# A minibinder for a Neisseriaceae adhesin

Our target is an adhesin from Neisseriaceae.

Target sequence: MPAAILVYAALLLGSTSAAASDNSDILFYCQTANGKQVHIQQHGGNVRYRFGKNLVHSELEFTQPKTQVYHRNFTVDDNGYRAHARQMWLHNGNADYVTTVLYLSKGTVYSLSVYHDGKYAEISCQRRHAFENITLIDALPELPDDF

Starting binder: MSIAEKIKEGLKDSFDKVTIQEIDPDNPDKAIIFAEKDDEDTIVTASINKEEGEYYAVLLLFRKSDGDSLVLASGLALNSDEEIAEVVEIIKNL

Folding the sequences together gives this model.
């Protein structure tokens, strides 16, 4: 089948070019209240986390398979009303790095939390200096119940 | 026209390919615009977000060859045609 051979060759060439282009996207970005940056992107089946004042020379950087980056959607109390919340969960060593977006009536709040060795730290993102790709975050696997 | 469509329209003569990606099914004004030239290894992106009734952009560069990206600017206002045109000019001069 000469058409099958040509399709296979075209798929291999198209796959390498298209996979590199189609697989690159930003999931979450924020400038933190202490003047640093969080940058989380997907590429090639992996998710890359960068944190620091200068992301070219980041203070912390790690990559993990996209299949091990989880999302979680839930509700929180907003002065007697139910408000939606969205999280993305990443893991590195003994730490979990969690982005949270709270869709409160008074405005959307973006933050980063770190859980490490039983300790918890949280920092807010600066207003108008944050971004999330809801479509891509919601396509991540759901956080397991036993996590 | 949406903010994303206005930005795309402003970039169409300066780039070989300009596309819009939806990022929030409940708010079509939140989007990513991708602008690229065929002979360059970079894609300029403008990520449109909304907070408290106001729109703003985060601008990024993606490198086609390895997918790496850098944030160029954030907090760029998009709440008037004048502000949108300013962001278009910033993108064109990257």

Nothing here comes from an assay: the structures and all effects on binding are a model's predictions.

## The binder's loops and neighbouring strands

We begin with asparagine in place of the binder's Asp24, and the mutant ranks far lower than the starting design. Asp24 lies in a loop against target Ile134. The substitution removes a charge while keeping nearly the same shape, yet the model can no longer place the binder reliably. That contact alone does not explain why.

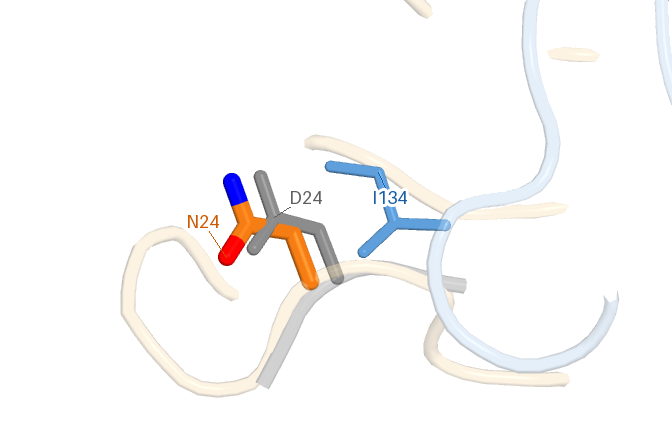
Asparagine in place of Asp24 near Ile134, with the old side chain gray, the new one orange and target residues blue. Throughout, dashed lines are the polar contacts of just the one model drawn; the text counts only contacts that most of the models share.

Next come glutamine in place of Glu52 and histidine in place of Ser69, together a large predicted loss. Glu52 forms a salt bridge with target Arg127, while Ser69, on the fifth strand, hydrogen-bonds to target His39 and Gln41. The mutant has no dependable pose. Lost charge or added bulk could be responsible, and we cannot separate them.

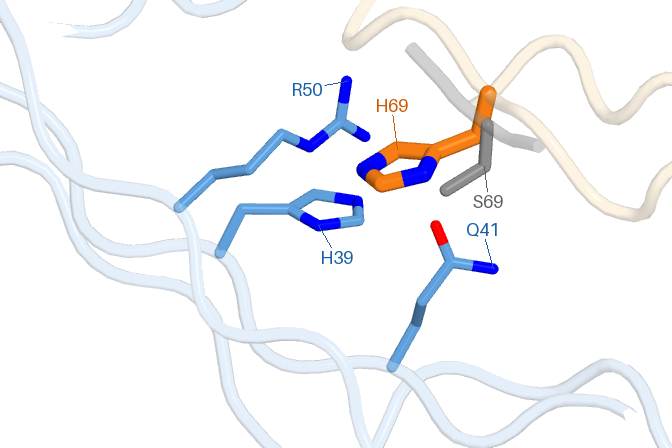
Histidine in place of Ser69, overlaid on the earlier pose, with target His39, Gln41 and Arg50.

Aspartate in place of Tyr56 is expected to reduce affinity sharply. From the fourth strand, the tyrosine lies against target Arg128 and hydrogen-bonds to the backbone of Ala130. Aspartate probably lacks the reach and surface to do both, and the docking becomes uncertain.

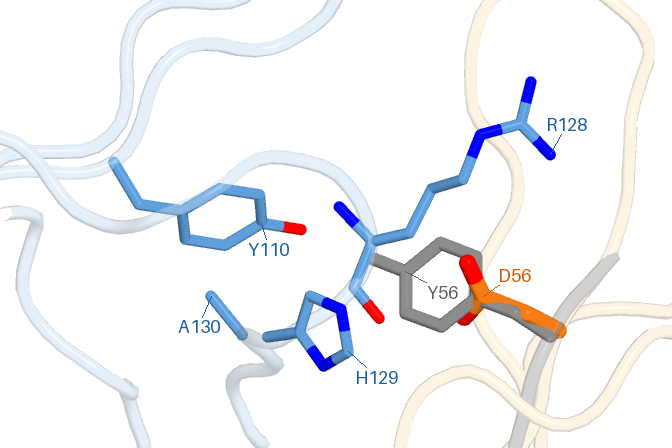
Aspartate in place of Tyr56, with target Arg128 and Ala130.

With tyrosine in place of Gln21 and arginine in place of Ile23, the binder ranks much lower. Gln21's hydrogen bond to target Asp25 gives way to glancing contacts. Arg23 keeps the backbone pairing with target Ile134 and Thr135 and adds a bond to the backbone of Glu132. Around target Phe131, binder Ile32 loses contact as Asn49, Val58 and Leu60 gain it. Either substitution could account for the drop.

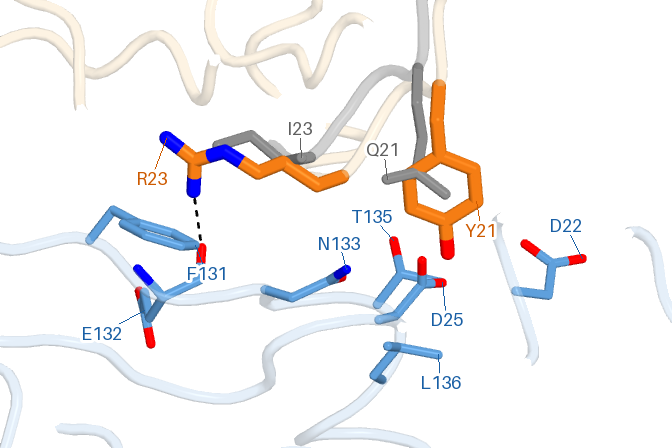
Tyrosine in place of Gln21 and arginine in place of Ile23, with target Asp25, Phe131 and Glu132.

## The target's stretch from Arg127 to Ala130

Tryptophan in place of Glu51 brings a large predicted loss. This third-strand glutamate rests against target Arg127 and hydrogen-bonds to the backbone of Arg128. No convincing complex emerges with tryptophan, perhaps because its rings are too bulky here.

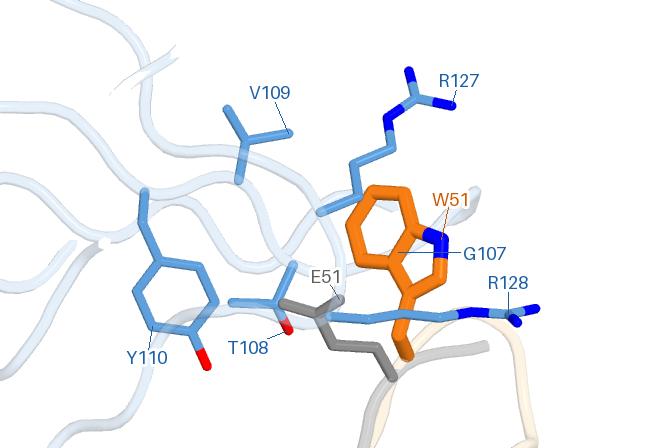
Tryptophan in place of Glu51, with target Thr108, Arg127 and Arg128.

Lysine in place of Ser74 ranks far lower. The serine hydrogen-bonds to target Gln31 and His129; lysine keeps the bond to Gln31 but merely leans on His129. The binder shifts, gaining some packing elsewhere while its Ile23 leaves target Phe131 and its Leu60 leaves Ile26. A long side chain seems to fit only by displacing the binder.

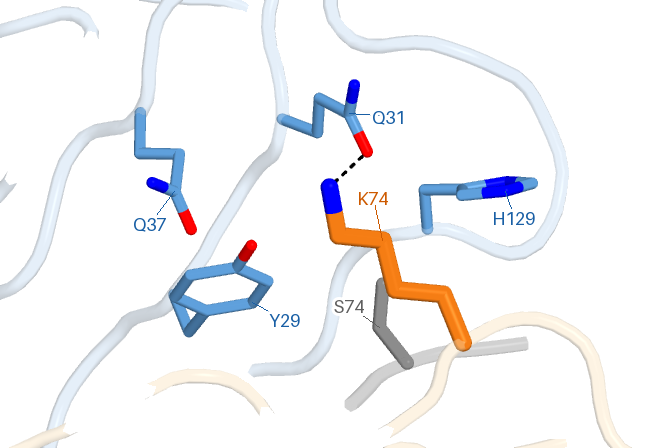
Lysine in place of Ser74, with target Gln31 and His129.

For phenylalanine in place of Asn49, the predicted loss is large. The asparagine, on the third strand, hydrogen-bonds to target Tyr110 and the backbone of Ala130. A phenyl ring can make neither bond, which may be why the model finds no reliable placement.

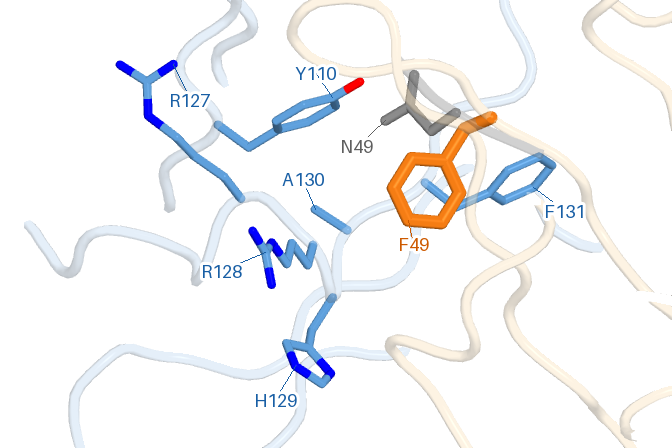
Phenylalanine in place of Asn49, with target Tyr110 and Ala130.

Aspartate in place of Gly75 is expected to reduce affinity. The glycine pairs backbone to backbone with target Arg128, and aspartate trades that for a salt bridge to the same arginine. The pose moves, separating binder Ile23 from target Phe131 and binder Ser69 from Gln41. The new charge pair apparently does not repay the disturbance.

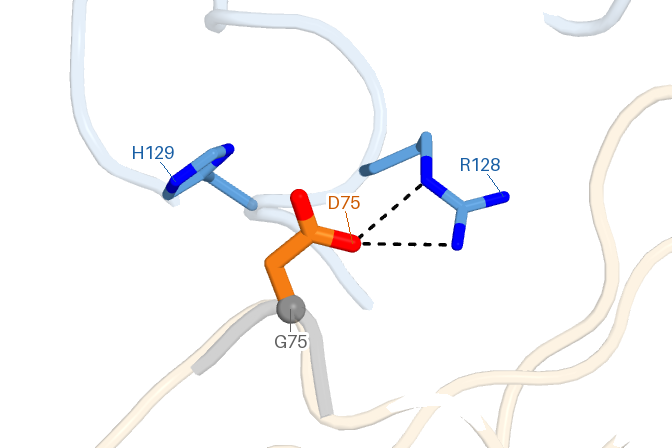
Aspartate in place of Gly75, with the old binder overlaid on the new pose beside target Arg128 and His129.

Now we have lysine in place of Glu51, which ranks much lower. Where glutamate meets target Arg127 and Arg128, lysine brings a long, positive side chain toward positive neighbours. Repulsion or crowding could explain why no clear pose results.

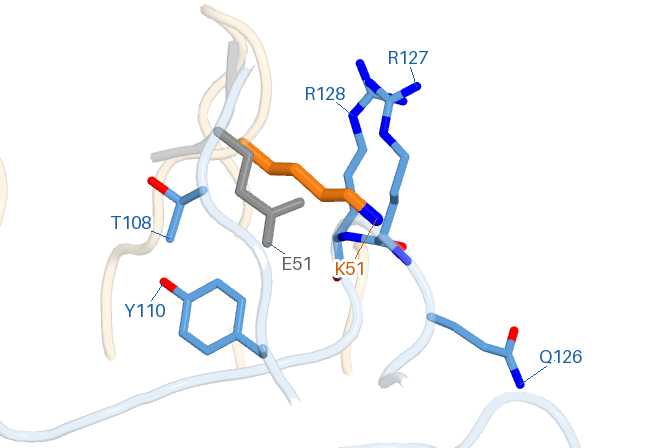
Lysine in place of Glu51, overlaid on the earlier pose, with target Arg127 and Arg128.

## Polar contacts across the binder's sheet

Leucine in place of Gln21, combined with glycine in place of Ser69, gives a steep predicted loss. These substitutions remove the groups that hydrogen-bond to target Asp25 and to His39 and Gln41, respectively. The binder's placement becomes uncertain, though we cannot tell which change matters more.

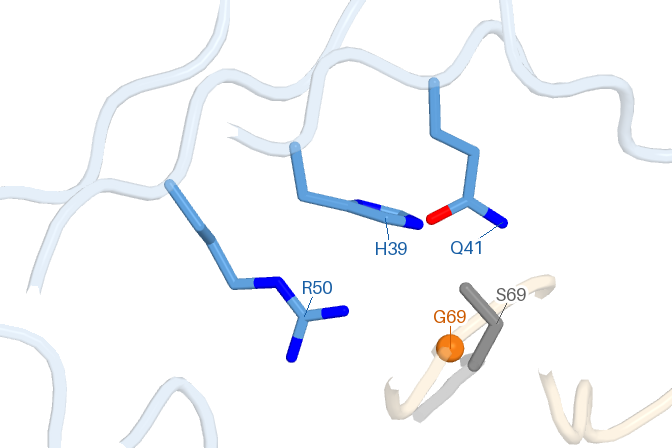
Glycine in place of Ser69, with target His39, Gln41 and Arg50.

Asparagine in place of Glu51 yields a predicted gain, and this mutant becomes the running best. The residue leaves target Arg127 and Arg128 to nestle against Thr108 and hydrogen-bond to its backbone. Binder Glu52 now packs against Arg127 and binder Tyr56 bonds to that arginine's backbone, although Gly75 loses its backbone pairing. Considering tryptophan and lysine too, we can infer that this position suits a compact polar residue and needs no negative charge.

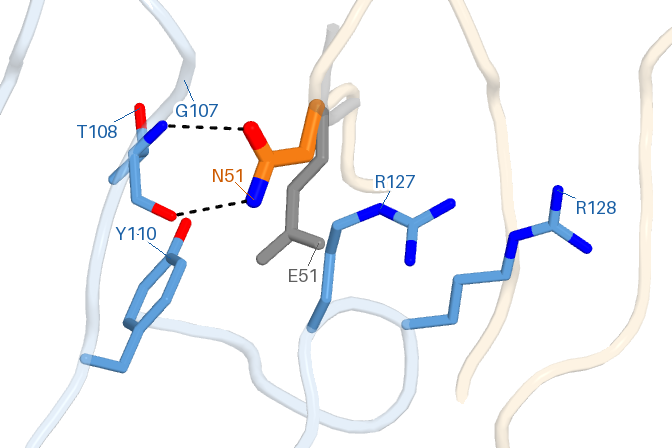
Asparagine in place of Glu51, with target Thr108, Arg127 and Arg128.

On that background, tyrosine in place of Asp66 and threonine in place of Val71 rank far lower. Asp66's backbone hydrogen-bonds to target His43, and Val71 lies against target Tyr29. The mutant lacks a trustworthy pose. An altered loop or a hydroxyl in a nonpolar contact might each contribute.

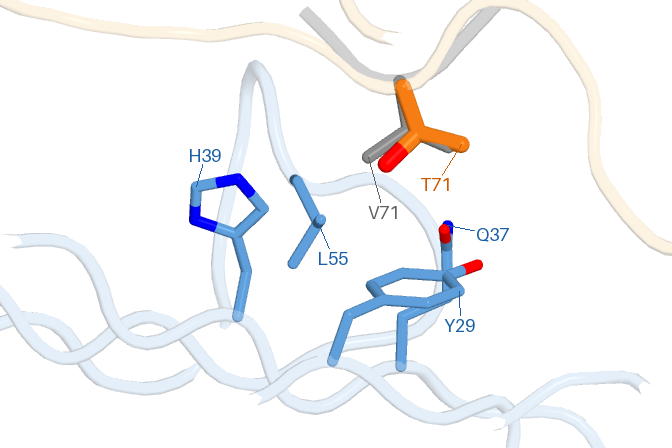
Threonine in place of Val71, overlaid on the earlier pose, with target Tyr29 and His39.

Proline in place of Asp66, on its own, is expected to reduce affinity greatly. The original contact with target His43 runs through the backbone, which proline restricts and deprives of its amide hydrogen. That may distort the loop, and again the docking is unresolved.

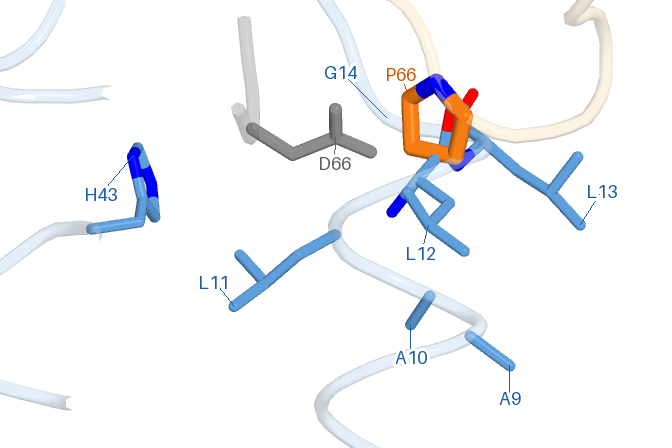
Proline in place of Asp66, overlaid on the earlier pose, with target His43.

Threonine in place of Ile23, together with leucine in place of Asp68, ranks higher, and both substitutions join the running best. Thr23 still packs against target Phe131 and Asn133 and pairs with the backbone of Ile134 and Thr135, although a further bond to Thr135 disappears. Leu68 gives up a salt bridge to target Arg48 and only grazes Arg48 and Arg50. Binder Gly75 regains its pairing with Arg128. The salt bridge appears dispensable, but neither substitution can be credited alone.

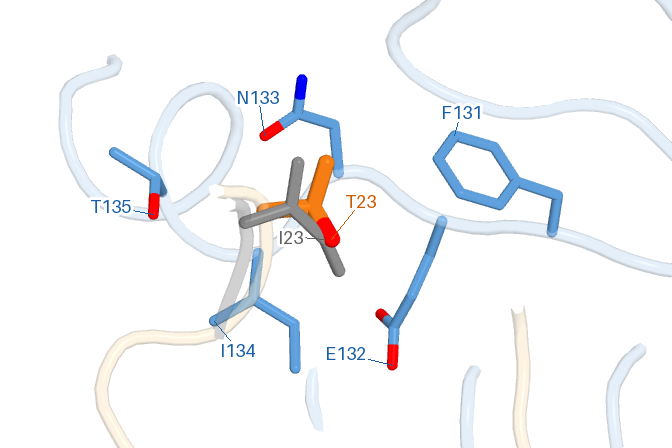
Threonine in place of Ile23, with target Phe131, Asn133, Ile134 and Thr135.

## Beside the target's Phe131 and arginines

Serine in place of Ala77 leaves predicted affinity about the same, so alanine stays. This fifth-strand alanine makes no consistent contact, whereas serine hydrogen-bonds to target Arg128. The bond may simply replace one with water.

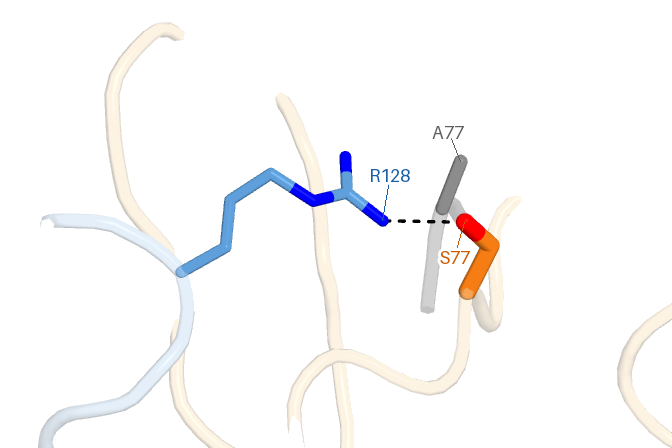
Serine in place of Ala77, with target Arg128.

Alanine in place of Ser47 is expected to enhance affinity and enters the running best. Both residues pack against target Phe131 from the third strand, so the contacts themselves show no difference. Plausibly, a small nonpolar group suits that ring better than a hydroxyl with no partner on the target.

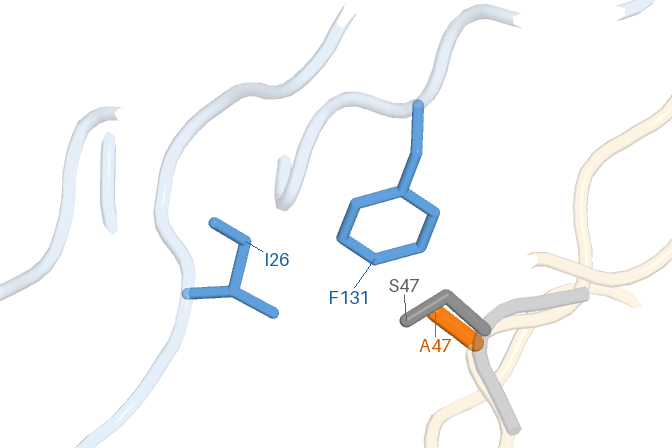
Alanine in place of Ser47, with target Ile26 and Phe131.

With leucine in place of Ala47 and threonine in place of Asn49, we see a predicted loss. Leucine touches target Ile26 as well as Phe131. Threonine keeps the bond to the backbone of target Ala130 but loses the one to Tyr110. Nearby, binder Glu54 loses its salt bridge to Arg128, and binder Tyr56 switches its bond from Ala130 to Arg128. The extra packing seems not to offset this rearrangement, whichever substitution causes it.

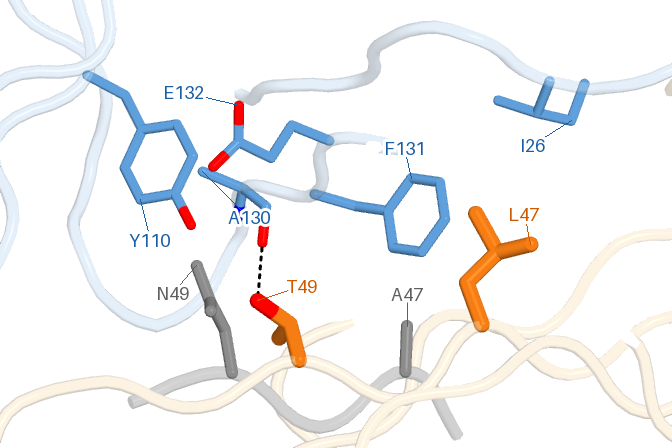
Leucine in place of Ala47 and threonine in place of Asn49, with target Ile26, Tyr110, Ala130 and Phe131.

Lysine in place of Gln21 and aspartate in place of Glu52 leave the ranking essentially unchanged, and neither is kept. Lysine exchanges hydrogen bonds to target Asp25 and Asn133 for a salt bridge with Asp25. Aspartate preserves the salt bridge to target Arg127 but loses the packing. Both may be tolerated, or their effects may cancel.

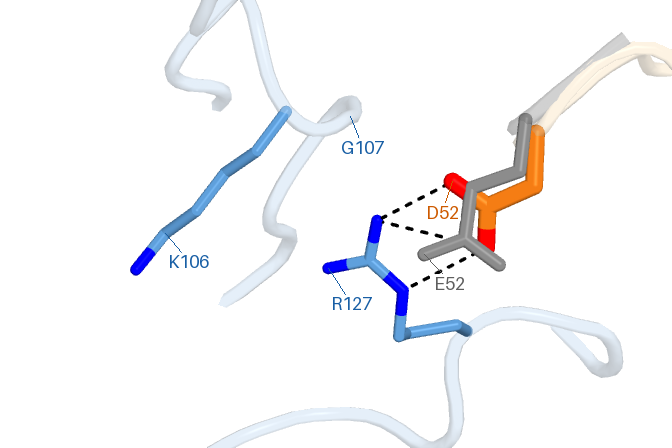
Aspartate in place of Glu52, with target Lys106 and Arg127.

## The interface as a whole

The best design carries Thr23, Ala47, Asn51 and Leu68. It ranks far higher than the start, with a confidently predicted interface.

Final binder: MSIAEKIKEGLKDSFDKVTIQETDPDNPDKAIIFAEKDDEDTIVTAAINKNEGEYYAVLLLFRKSDGLSLVLASGLALNSDEEIAEVVEIIKNL

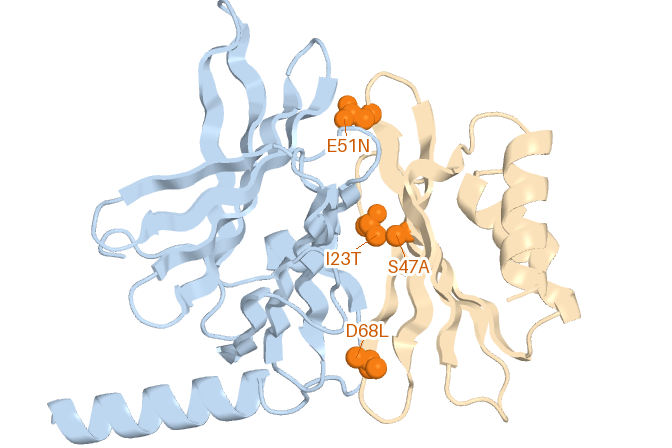
The final complex, with the target pale blue, the binder pale orange and the substituted side chains as orange spheres.

So what does this target want? The predictions favor a small nonpolar residue at binder position 47, joining Ile32 against target Phe131. Binder Val58, Leu60, Phe62 and Val71 cover the patch around target Ile26 and Tyr29, though none is tested alone.

Around the target's Arg127 to Ala130, they favor asparagines at binder positions 49 and 51, tyrosine at 56, serine at 74 and glycine at 75, with acidic residues at 52 and 54 facing the arginines. Elsewhere, they support keeping binder Asp24, the backbone pairing at 23 and, more tentatively, polar side chains at 21 and 69.

They argue against bulky or long substitutions at binder positions 49, 51 and 74, proline at 66, and salt bridges gained at the price of shifting the binder.